The binder covers a surface of its target, a DUF4312 family protein from Erysipelotrichaceae, made of a helix, the loop that follows it and the edges of neighbouring strands. An 82-residue minibinder, it lays its own sheet across this surface and brings a helix alongside.

Target sequence: MYKPISNFMGNNMESTQVLKTKKMEVKVSISGNDFNDTVGKLFQCMRKEVFQEIGKPVIQMDTEEVYFDDVQKTEKTEKFLFVFMPRKKDYFTITARINVIVKYIDLE

Starting binder: SVVDVQNSIEFYEEDDDYLVLKIIDTITQTLEDGTTLTAIYTFYIHFKKDEDTGKFKFYKTEQSDDIEYDSDFQNILKSLFN

The predicted pose of the binder on its target:
């Protein structure tokens, strides 16, 4: 049972001492065989690292900038074991730095 | 804390010079006291093709304001804003 946060966000959220904001830079590198899927995994890896580093309930995360430091595309020849019919497949390795702003709840 | 992330890319828009990825993340955090908090976040990542290089470059992100929190997460939020 899930509800949108808009039902709970009231006045003076900025004045709450337990609501904290942190800016972070995360460096990630991900490989895959489809560009869009690999970018998605790159962001998944980034989000996992952010949530683990914060270690407290995260309510919002905004991505400010993405720097693709390296994007490599490599062709690979695939062979079926019993047919030996080579096929070309793209293989992507993406390395990025991602700057995020994280809003979280500090219950301590 | 322990973090589990399940994501999907639900739709994708691409033409000659513009790409949008919609990413839905279901994220579960397990706090030190054993409480699990789950929320569903939706992000849109926009890329534009750089005319000089012909490659897509990051343009902007958007996070949906409709973050879906589970019951335990909602209770924490209620306690903070009441």
């Amino acid at each position: 049972m899930y509800k949108p946060i808009s039902n709970f966000m009231g006045n003076n959220m900025e004045s709450t001492q337990v609501l904290k904001t942190k800016k972070m830079e995360v460096k990630v590198s991900i490989s895959g065989n489809d560009f869009n899927d690999t970018v998605g995994k790159l962001f998944q890896c980034m989000r996992k690292e952010v949530f683990q580093e914060i270690g407290k309930p995260v309510i919002q995360m905004d991505t400010e900038e993405v720097y693709f430091d390296d994007v490599q595309k490599t062709e690979k020849t695939e062979k079926f074991l019993f047919v030996f019919m080579p096929r070309k497949k793209d293989y992507f390795t993406i390395t990025a730095r991602i700057n995020v702003i994280v809003k979280y709840i500090d219950l301590e | 804390s322990v973090v589990d992330v399940q994501n999907s890319i639900e739709f994708y828009e691409e033409d000659d010079d513009y790409l949008v990825l919609k990413i839905i993340d279901t994220i579960t955090q397990t706090l030190e006291d054993g409480t699990t908090l789950t929320a569903i976040y939706t992000f849109y990542i926009h890329f534009k093709k750089d005319e000089d290089t012909g490659k897509f470059k990051f343009y902007k992100t958007e996070q949906s304001d409709d973050i879906e929190y589970d019951s335990d997460f909602q209770n924490i939020l209620k306690s903070l804003f009441n």

The structures and effects that follow are computed by a model, plausible but never measured. Every mutation is in the binder, and each variant is compared with the incumbent, the best design so far.

What happens when isoleucine 67 is mutated to tryptophan? Predicted binding is weaker, and the starting design stays. This loop residue only grazes the target's Ile59, yet with tryptophan the model cannot place the binder reliably. The large ring may not fit, though the contacts do not establish that.

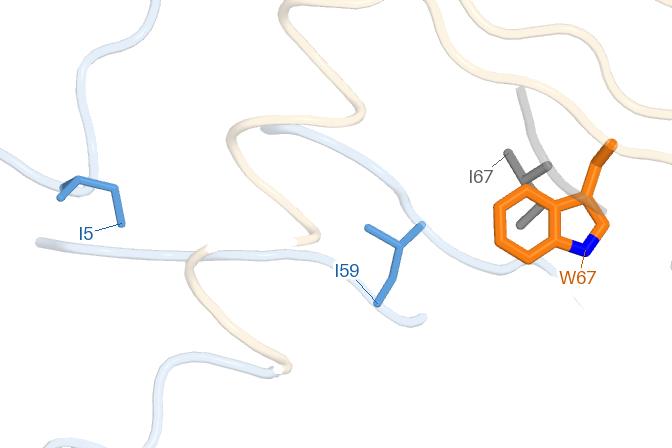
Isoleucine 67 to tryptophan near the target's Ile5 and Ile59, with the old side chain gray, the new one orange and target residues blue. Only one of the repeated predictions is pictured each time, with dashes for its possible hydrogen bonds; the text follows the consensus of the predictions, so the two can differ.

How does the binder fare with isoleucine 9 to valine, aspartate 25 to glutamine and glutamine 29 to phenylalanine? The combination is predicted to be damaging, and its pose is uncertain. In the incumbent's second strand, Asp25 forms a salt bridge with the target's Arg47, and Gln29 hydrogen bonds to the backbone of target Lys56 and Val58. The replacements cannot reproduce these interactions, but no single mutation can be blamed.

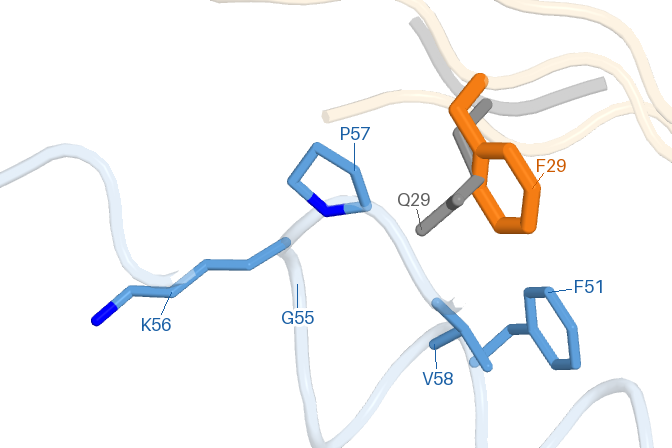
Glutamine 29 to phenylalanine, laid onto the earlier pose, beside the target's Phe51, Lys56 and Val58.

What if glutamine 29 to phenylalanine comes with aspartate 66 to tryptophan and tyrosine 69 to asparagine? This variant is predicted to bind worse, again without a dependable pose. The binder's Asp66 has no steady partner, but its Tyr69 lies against target Ile59 and hydrogen bonds to that residue's backbone, which the short asparagine may not reach. Phe29, shared with the previous variant, is also suspect.

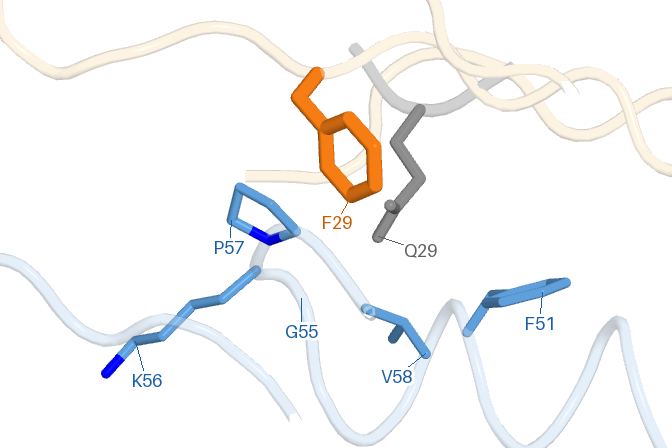
Glutamine 29 to phenylalanine with the target's Phe51 and Gly55 through Val58.

What comes of glutamine 29 to histidine with phenylalanine 43 to tyrosine? The pair is predicted to stabilize the complex and becomes the incumbent. His29 keeps the hydrogen bond to the backbone of target Lys56 and rests against Pro57; unlike phenylalanine, its ring can donate such a bond. In the third strand, Tyr43 still lies against target Arg47 and Met61 and adds a hydrogen bond to the Met61 backbone. The pose also shifts, so the credit cannot be divided.

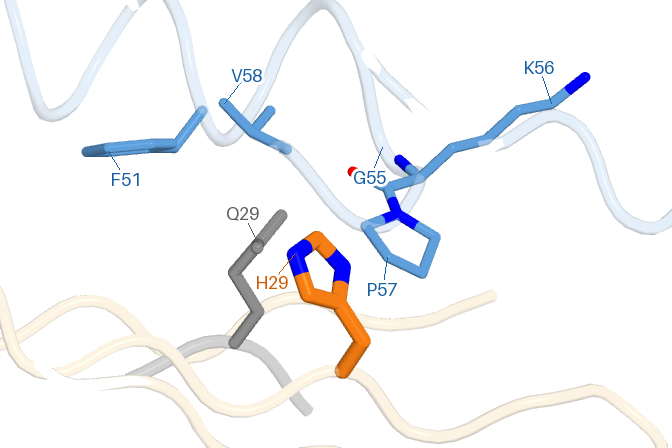
Glutamine 29 to histidine with the target's Phe51 and Gly55 through Val58.

How do asparagine 7 to glutamine, isoleucine 23 to asparagine and glutamine 63 to glutamate act together? Predicted binding is much stronger, and all three are carried forward. Glu63, in the fourth strand, turns a marginal contact into a salt bridge with target Arg47. Asn23 withdraws from target Phe43 and Arg47, while the binder's Tyr43 gains contact with that phenylalanine. Gln7 retains a hydrogen bond to the backbone of target Gln44. The new charge pair is a plausible, though not isolated, cause.

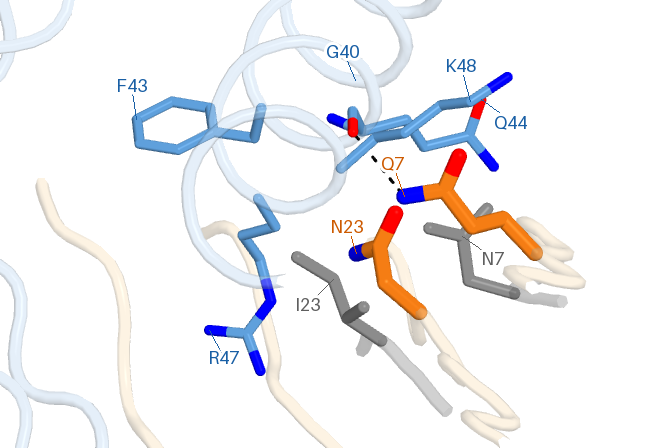
Asparagine 7 to glutamine and isoleucine 23 to asparagine near the target's Phe43, Gln44 and Arg47.

What does phenylalanine 47 to leucine do? It is predicted to diminish binding and is dropped. The ring, in the third strand, touches both Asn36 and Val39 on the target helix, whereas leucine reaches only Asn36. The binder's Tyr43 also loses target Phe43. The smaller side chain probably underfills this patch.

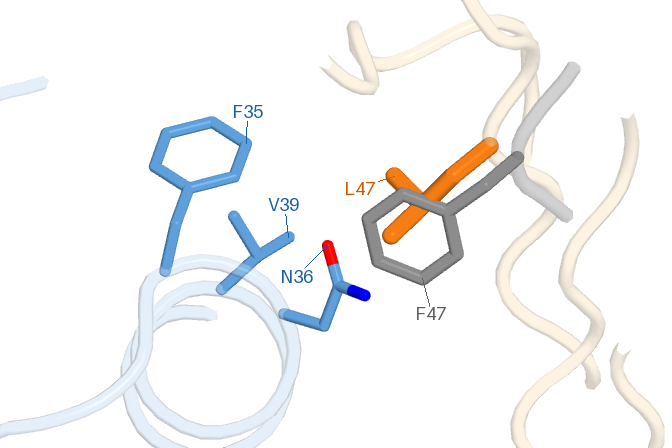
Phenylalanine 47 to leucine with the target's Phe35, Asn36 and Val39.

What about isoleucine 9 to valine, tyrosine 43 to arginine and phenylalanine 58 to tyrosine? These are predicted to be severely damaging, and no reliable pose emerges. Arginine would put a positive charge beside target Arg47. The binder's Phe58 sits among target Phe43, Val66 and Phe68, where a hydroxyl may lack a partner, and valine shortens a contact with the target helix. Any of these could contribute.

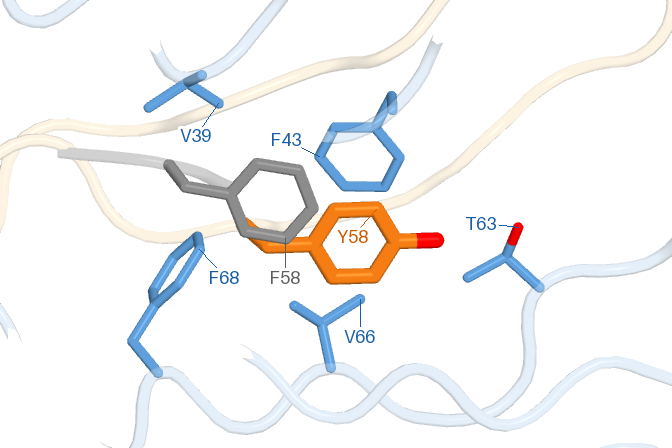
Phenylalanine 58 to tyrosine among the target's Phe43, Val66 and Phe68.

Does tyrosine 41 to phenylalanine make a difference? This mutation is predicted to be advantageous and joins the incumbent. The third-strand ring gives up its hydrogen bond to the backbone of target Val58, stays against Phe51 and Val58, and gains Ile59. In such greasy surroundings, the bond may not repay the cost of taking a hydroxyl out of water.

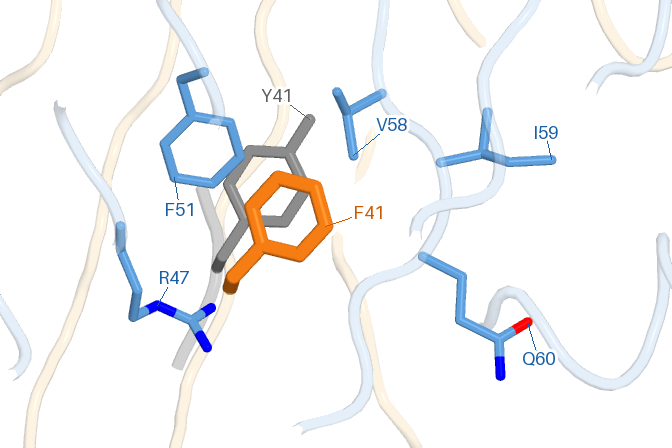
Tyrosine 41 to phenylalanine with the target's Phe51, Val58 and Ile59.

What follows from leucine 80 to tryptophan? The variant is predicted to bind far worse and is set aside. Leucine, on the binder's helix, nestles against target Val18 and Ile105. Tryptophan instead meets Pro57 in a shifted pose, and the binder's Gln7 loses its bond to target Gln44. The ring seems too bulky for the original site.

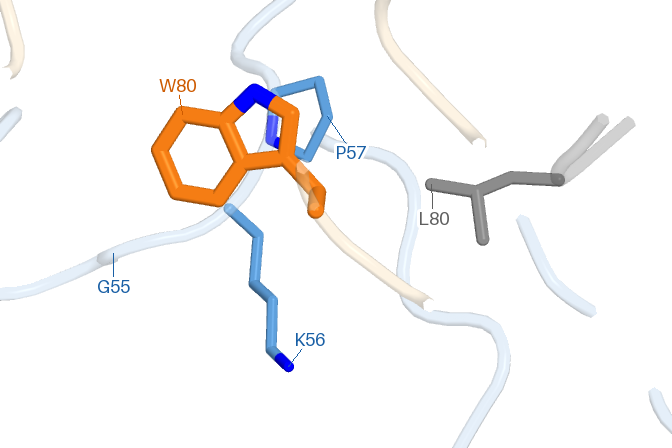
Leucine 80 to tryptophan, with the old binder laid onto the new pose, near the target's Gly55, Lys56 and Pro57.

How does the complex respond to phenylalanine 41 to isoleucine with phenylalanine 81 to arginine? The pair is predicted to destabilize it greatly. Ile41 loses target Phe51, Val58 and Ile59 and merely brushes Arg47. On the binder's helix, Arg81 finds no lasting partner where the ring met target Phe8 and Asn12. Both aromatic contacts vanish together, so their separate costs are unknown.

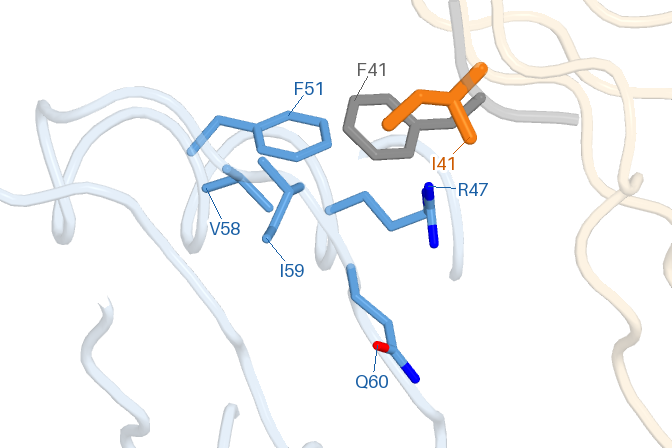
Phenylalanine 41 to isoleucine near the target's Arg47, Phe51, Val58 and Ile59.

What is the effect of isoleucine 9 to glutamine? It is predicted to be tolerated, with no gain, so the incumbent stays. This first-strand residue keeps its contact with target Gly40 and loses Gln44. That stretch of the target helix is fairly polar and apparently does not demand a hydrophobic partner.

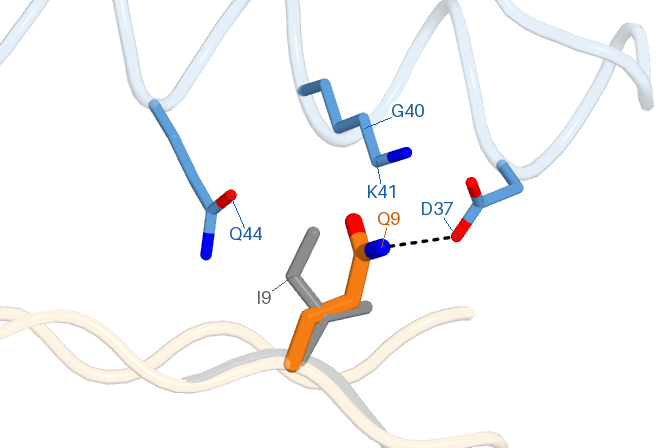
Isoleucine 9 to glutamine with the target's Gly40 and Gln44.

And leucine 80 to glutamine? Predicted binding is essentially unchanged, and leucine is retained. Glutamine still touches target Val18, though it gives up Ile105. Set beside the tryptophan result, this suggests that size matters more here than hydrophobicity.

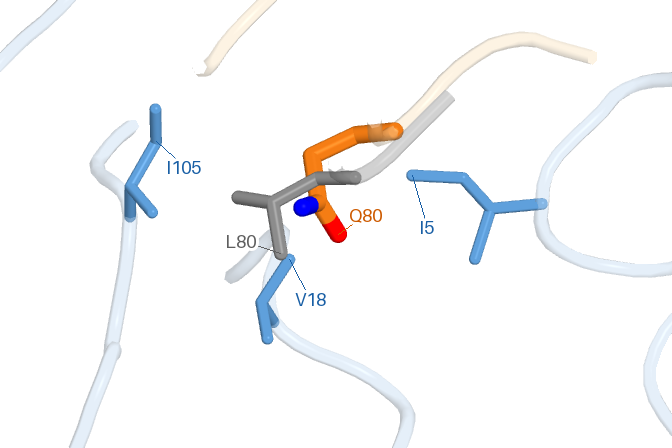
Leucine 80 to glutamine with the target's Val18 and Ile105.

Where do leucine 19 to phenylalanine, aspartate 25 to asparagine and glutamate 68 to tryptophan lead? They are predicted to diminish binding sharply. Phe19 meets target Asn36 as leucine does, but Asn25 loses the salt bridge to target Arg47, and Trp68 leaves target Tyr2. A new hydrogen bond from the binder's Asn23 to that arginine evidently does not compensate. Both variants that neutralize Asp25 fare poorly, though each carries other mutations.

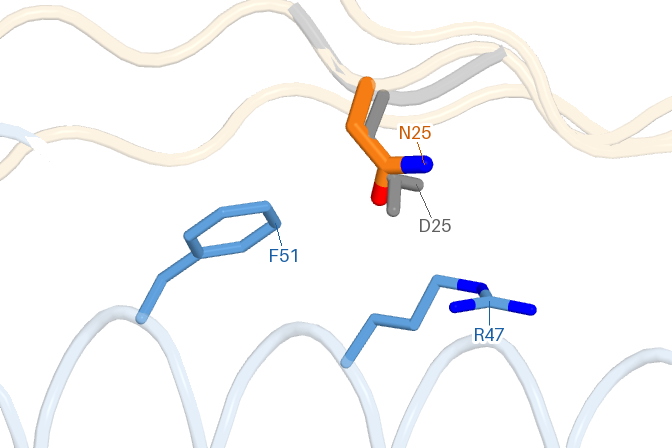
Aspartate 25 to asparagine beside the target's Arg47 and Phe51.

What happens with isoleucine 27 to valine and aspartate 65 to glutamate? The pair is predicted to be neutral and is not adopted. Valine, in the second strand, still reaches target Phe51, and the loop residue at 65 loses only a glancing contact with target Pro4. Both conservative swaps leave the main packing intact.

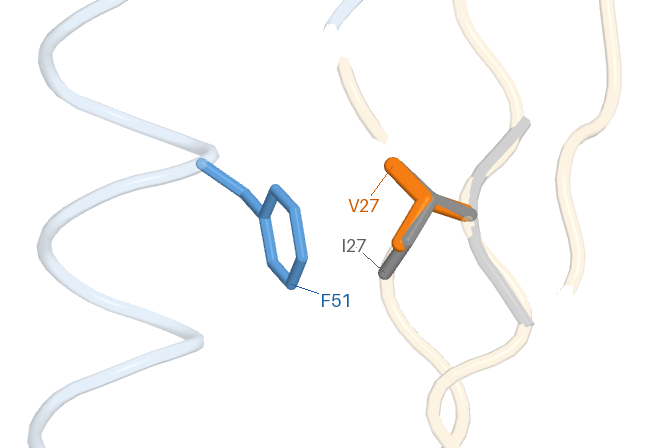
Isoleucine 27 to valine against the target's Phe51.

How do glutamine 7 to methionine, leucine 37 to threonine and glutamate 68 to aspartate fare? Predicted binding is far weaker, with no trustworthy pose. Methionine cannot supply glutamine's hydrogen bond to the backbone of target Gln44, and the shorter residues at 37 and 68 may fall short of target Pro57 and Tyr2. These explanations rest on the incumbent's contacts alone.

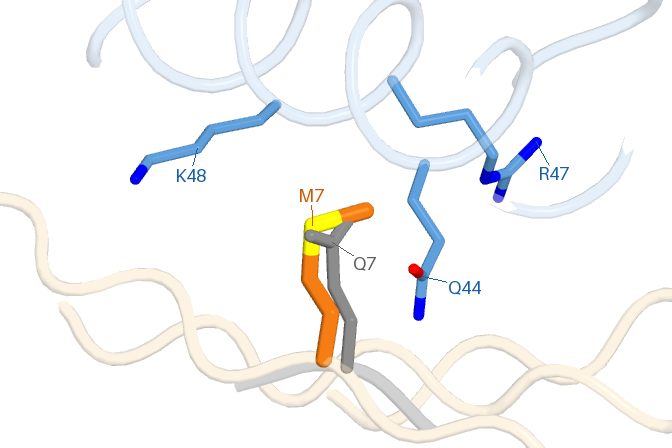
Glutamine 7 to methionine near the target's Gln44, Arg47 and Lys48.

What of glutamine 7 to tyrosine, phenylalanine 41 to methionine and phenylalanine 81 to isoleucine? This variant is predicted to bind much worse. Tyr7 lies against target Gln44 and Lys48 without the hydrogen bond. Met41 keeps target Val58 and Ile59 but misses Phe51, and Ile81 keeps target Phe8 but misses Asn12. Several modest losses may be adding up.

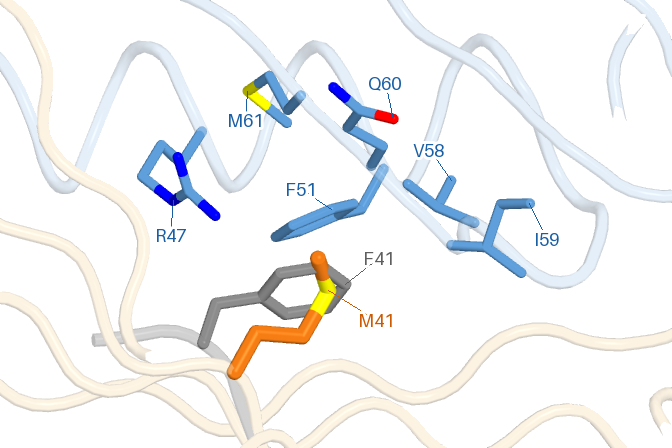
Phenylalanine 41 to methionine with the target's Phe51, Val58 and Ile59.

Does lysine 78 to arginine change anything? It is predicted to be tolerated without benefit, so lysine stays. On the binder's helix, lysine touches target Phe8 but sits near the like-charged Lys3. Arginine has no stable contact, so lost packing and relieved repulsion may cancel, or both may be minor.

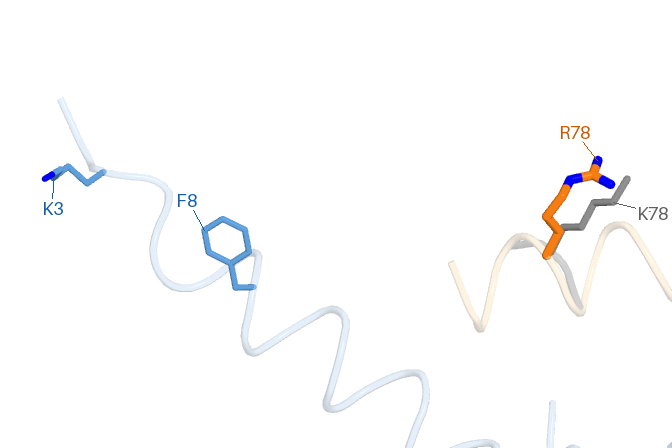
Lysine 78 to arginine near the target's Lys3 and Phe8.

What results from glutamine 7 to asparagine with tyrosine 43 to arginine and phenylalanine 58 to tyrosine? The set is predicted to destabilize the complex severely, and the pose is unresolved. Asn7 is present in earlier designs that dock, whereas Arg43 and Tyr58 recur from another variant that does not. Suspicion falls on that pair, which alters the binder's aromatic cover over target Phe43.

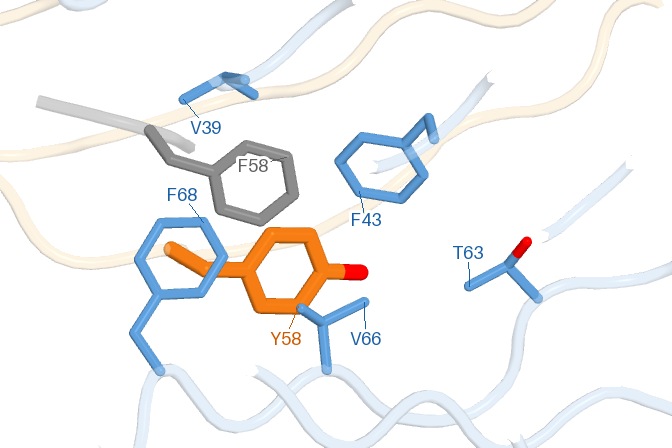
Phenylalanine 58 to tyrosine with the target's Phe43, Val66 and Phe68.

The best design overall carries asparagine 7 to glutamine, isoleucine 23 to asparagine, glutamine 29 to histidine, tyrosine 41 to phenylalanine, phenylalanine 43 to tyrosine and glutamine 63 to glutamate. It is predicted to bind far better than the start, with a confidently modelled interface.

Final binder: SVVDVQQSIEFYEEDDDYLVLKNIDTITHTLEDGTTLTAIFTYYIHFKKDEDTGKFKFYKTEESDDIEYDSDFQNILKSLFN

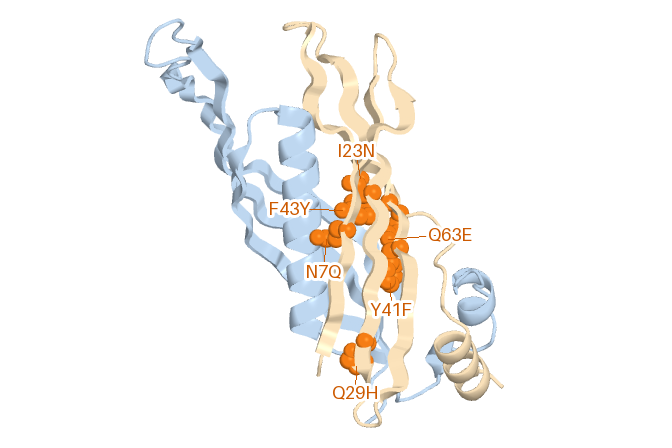
The final complex, with the target pale blue, the binder pale orange and side chains that differ from the start as orange spheres.

What does this target want? The predictions favor aromatic rings over its hydrophobic patches: binder Phe41 against target Phe51, Val58 and Ile59, Phe47 against Val39, and Tyr43 and Phe58 around the target's Phe43. They favor acidic residues at binder positions 25 and 63 to pair with target Arg47. They also favor side chains able to hydrogen bond to exposed backbone, with binder Gln7 at target Gln44, Tyr69 at Ile59 and His29 beside the Lys56 loop. Single mutations support Phe41 and Phe47 directly, while the other preferences are inferred from combinations.

Binder positions 9, 27, 65 and 78 accept some change, and 80 accepts a polar residue of similar size. The predictions argue against tryptophan at 67 or 80, leucine at 47 and a hydroxyl on the ring at 41. More tentatively, they argue against neutralizing Asp25, placing phenylalanine at 29, giving up the ring at 41 or 81, and combining arginine at 43 with tyrosine at 58.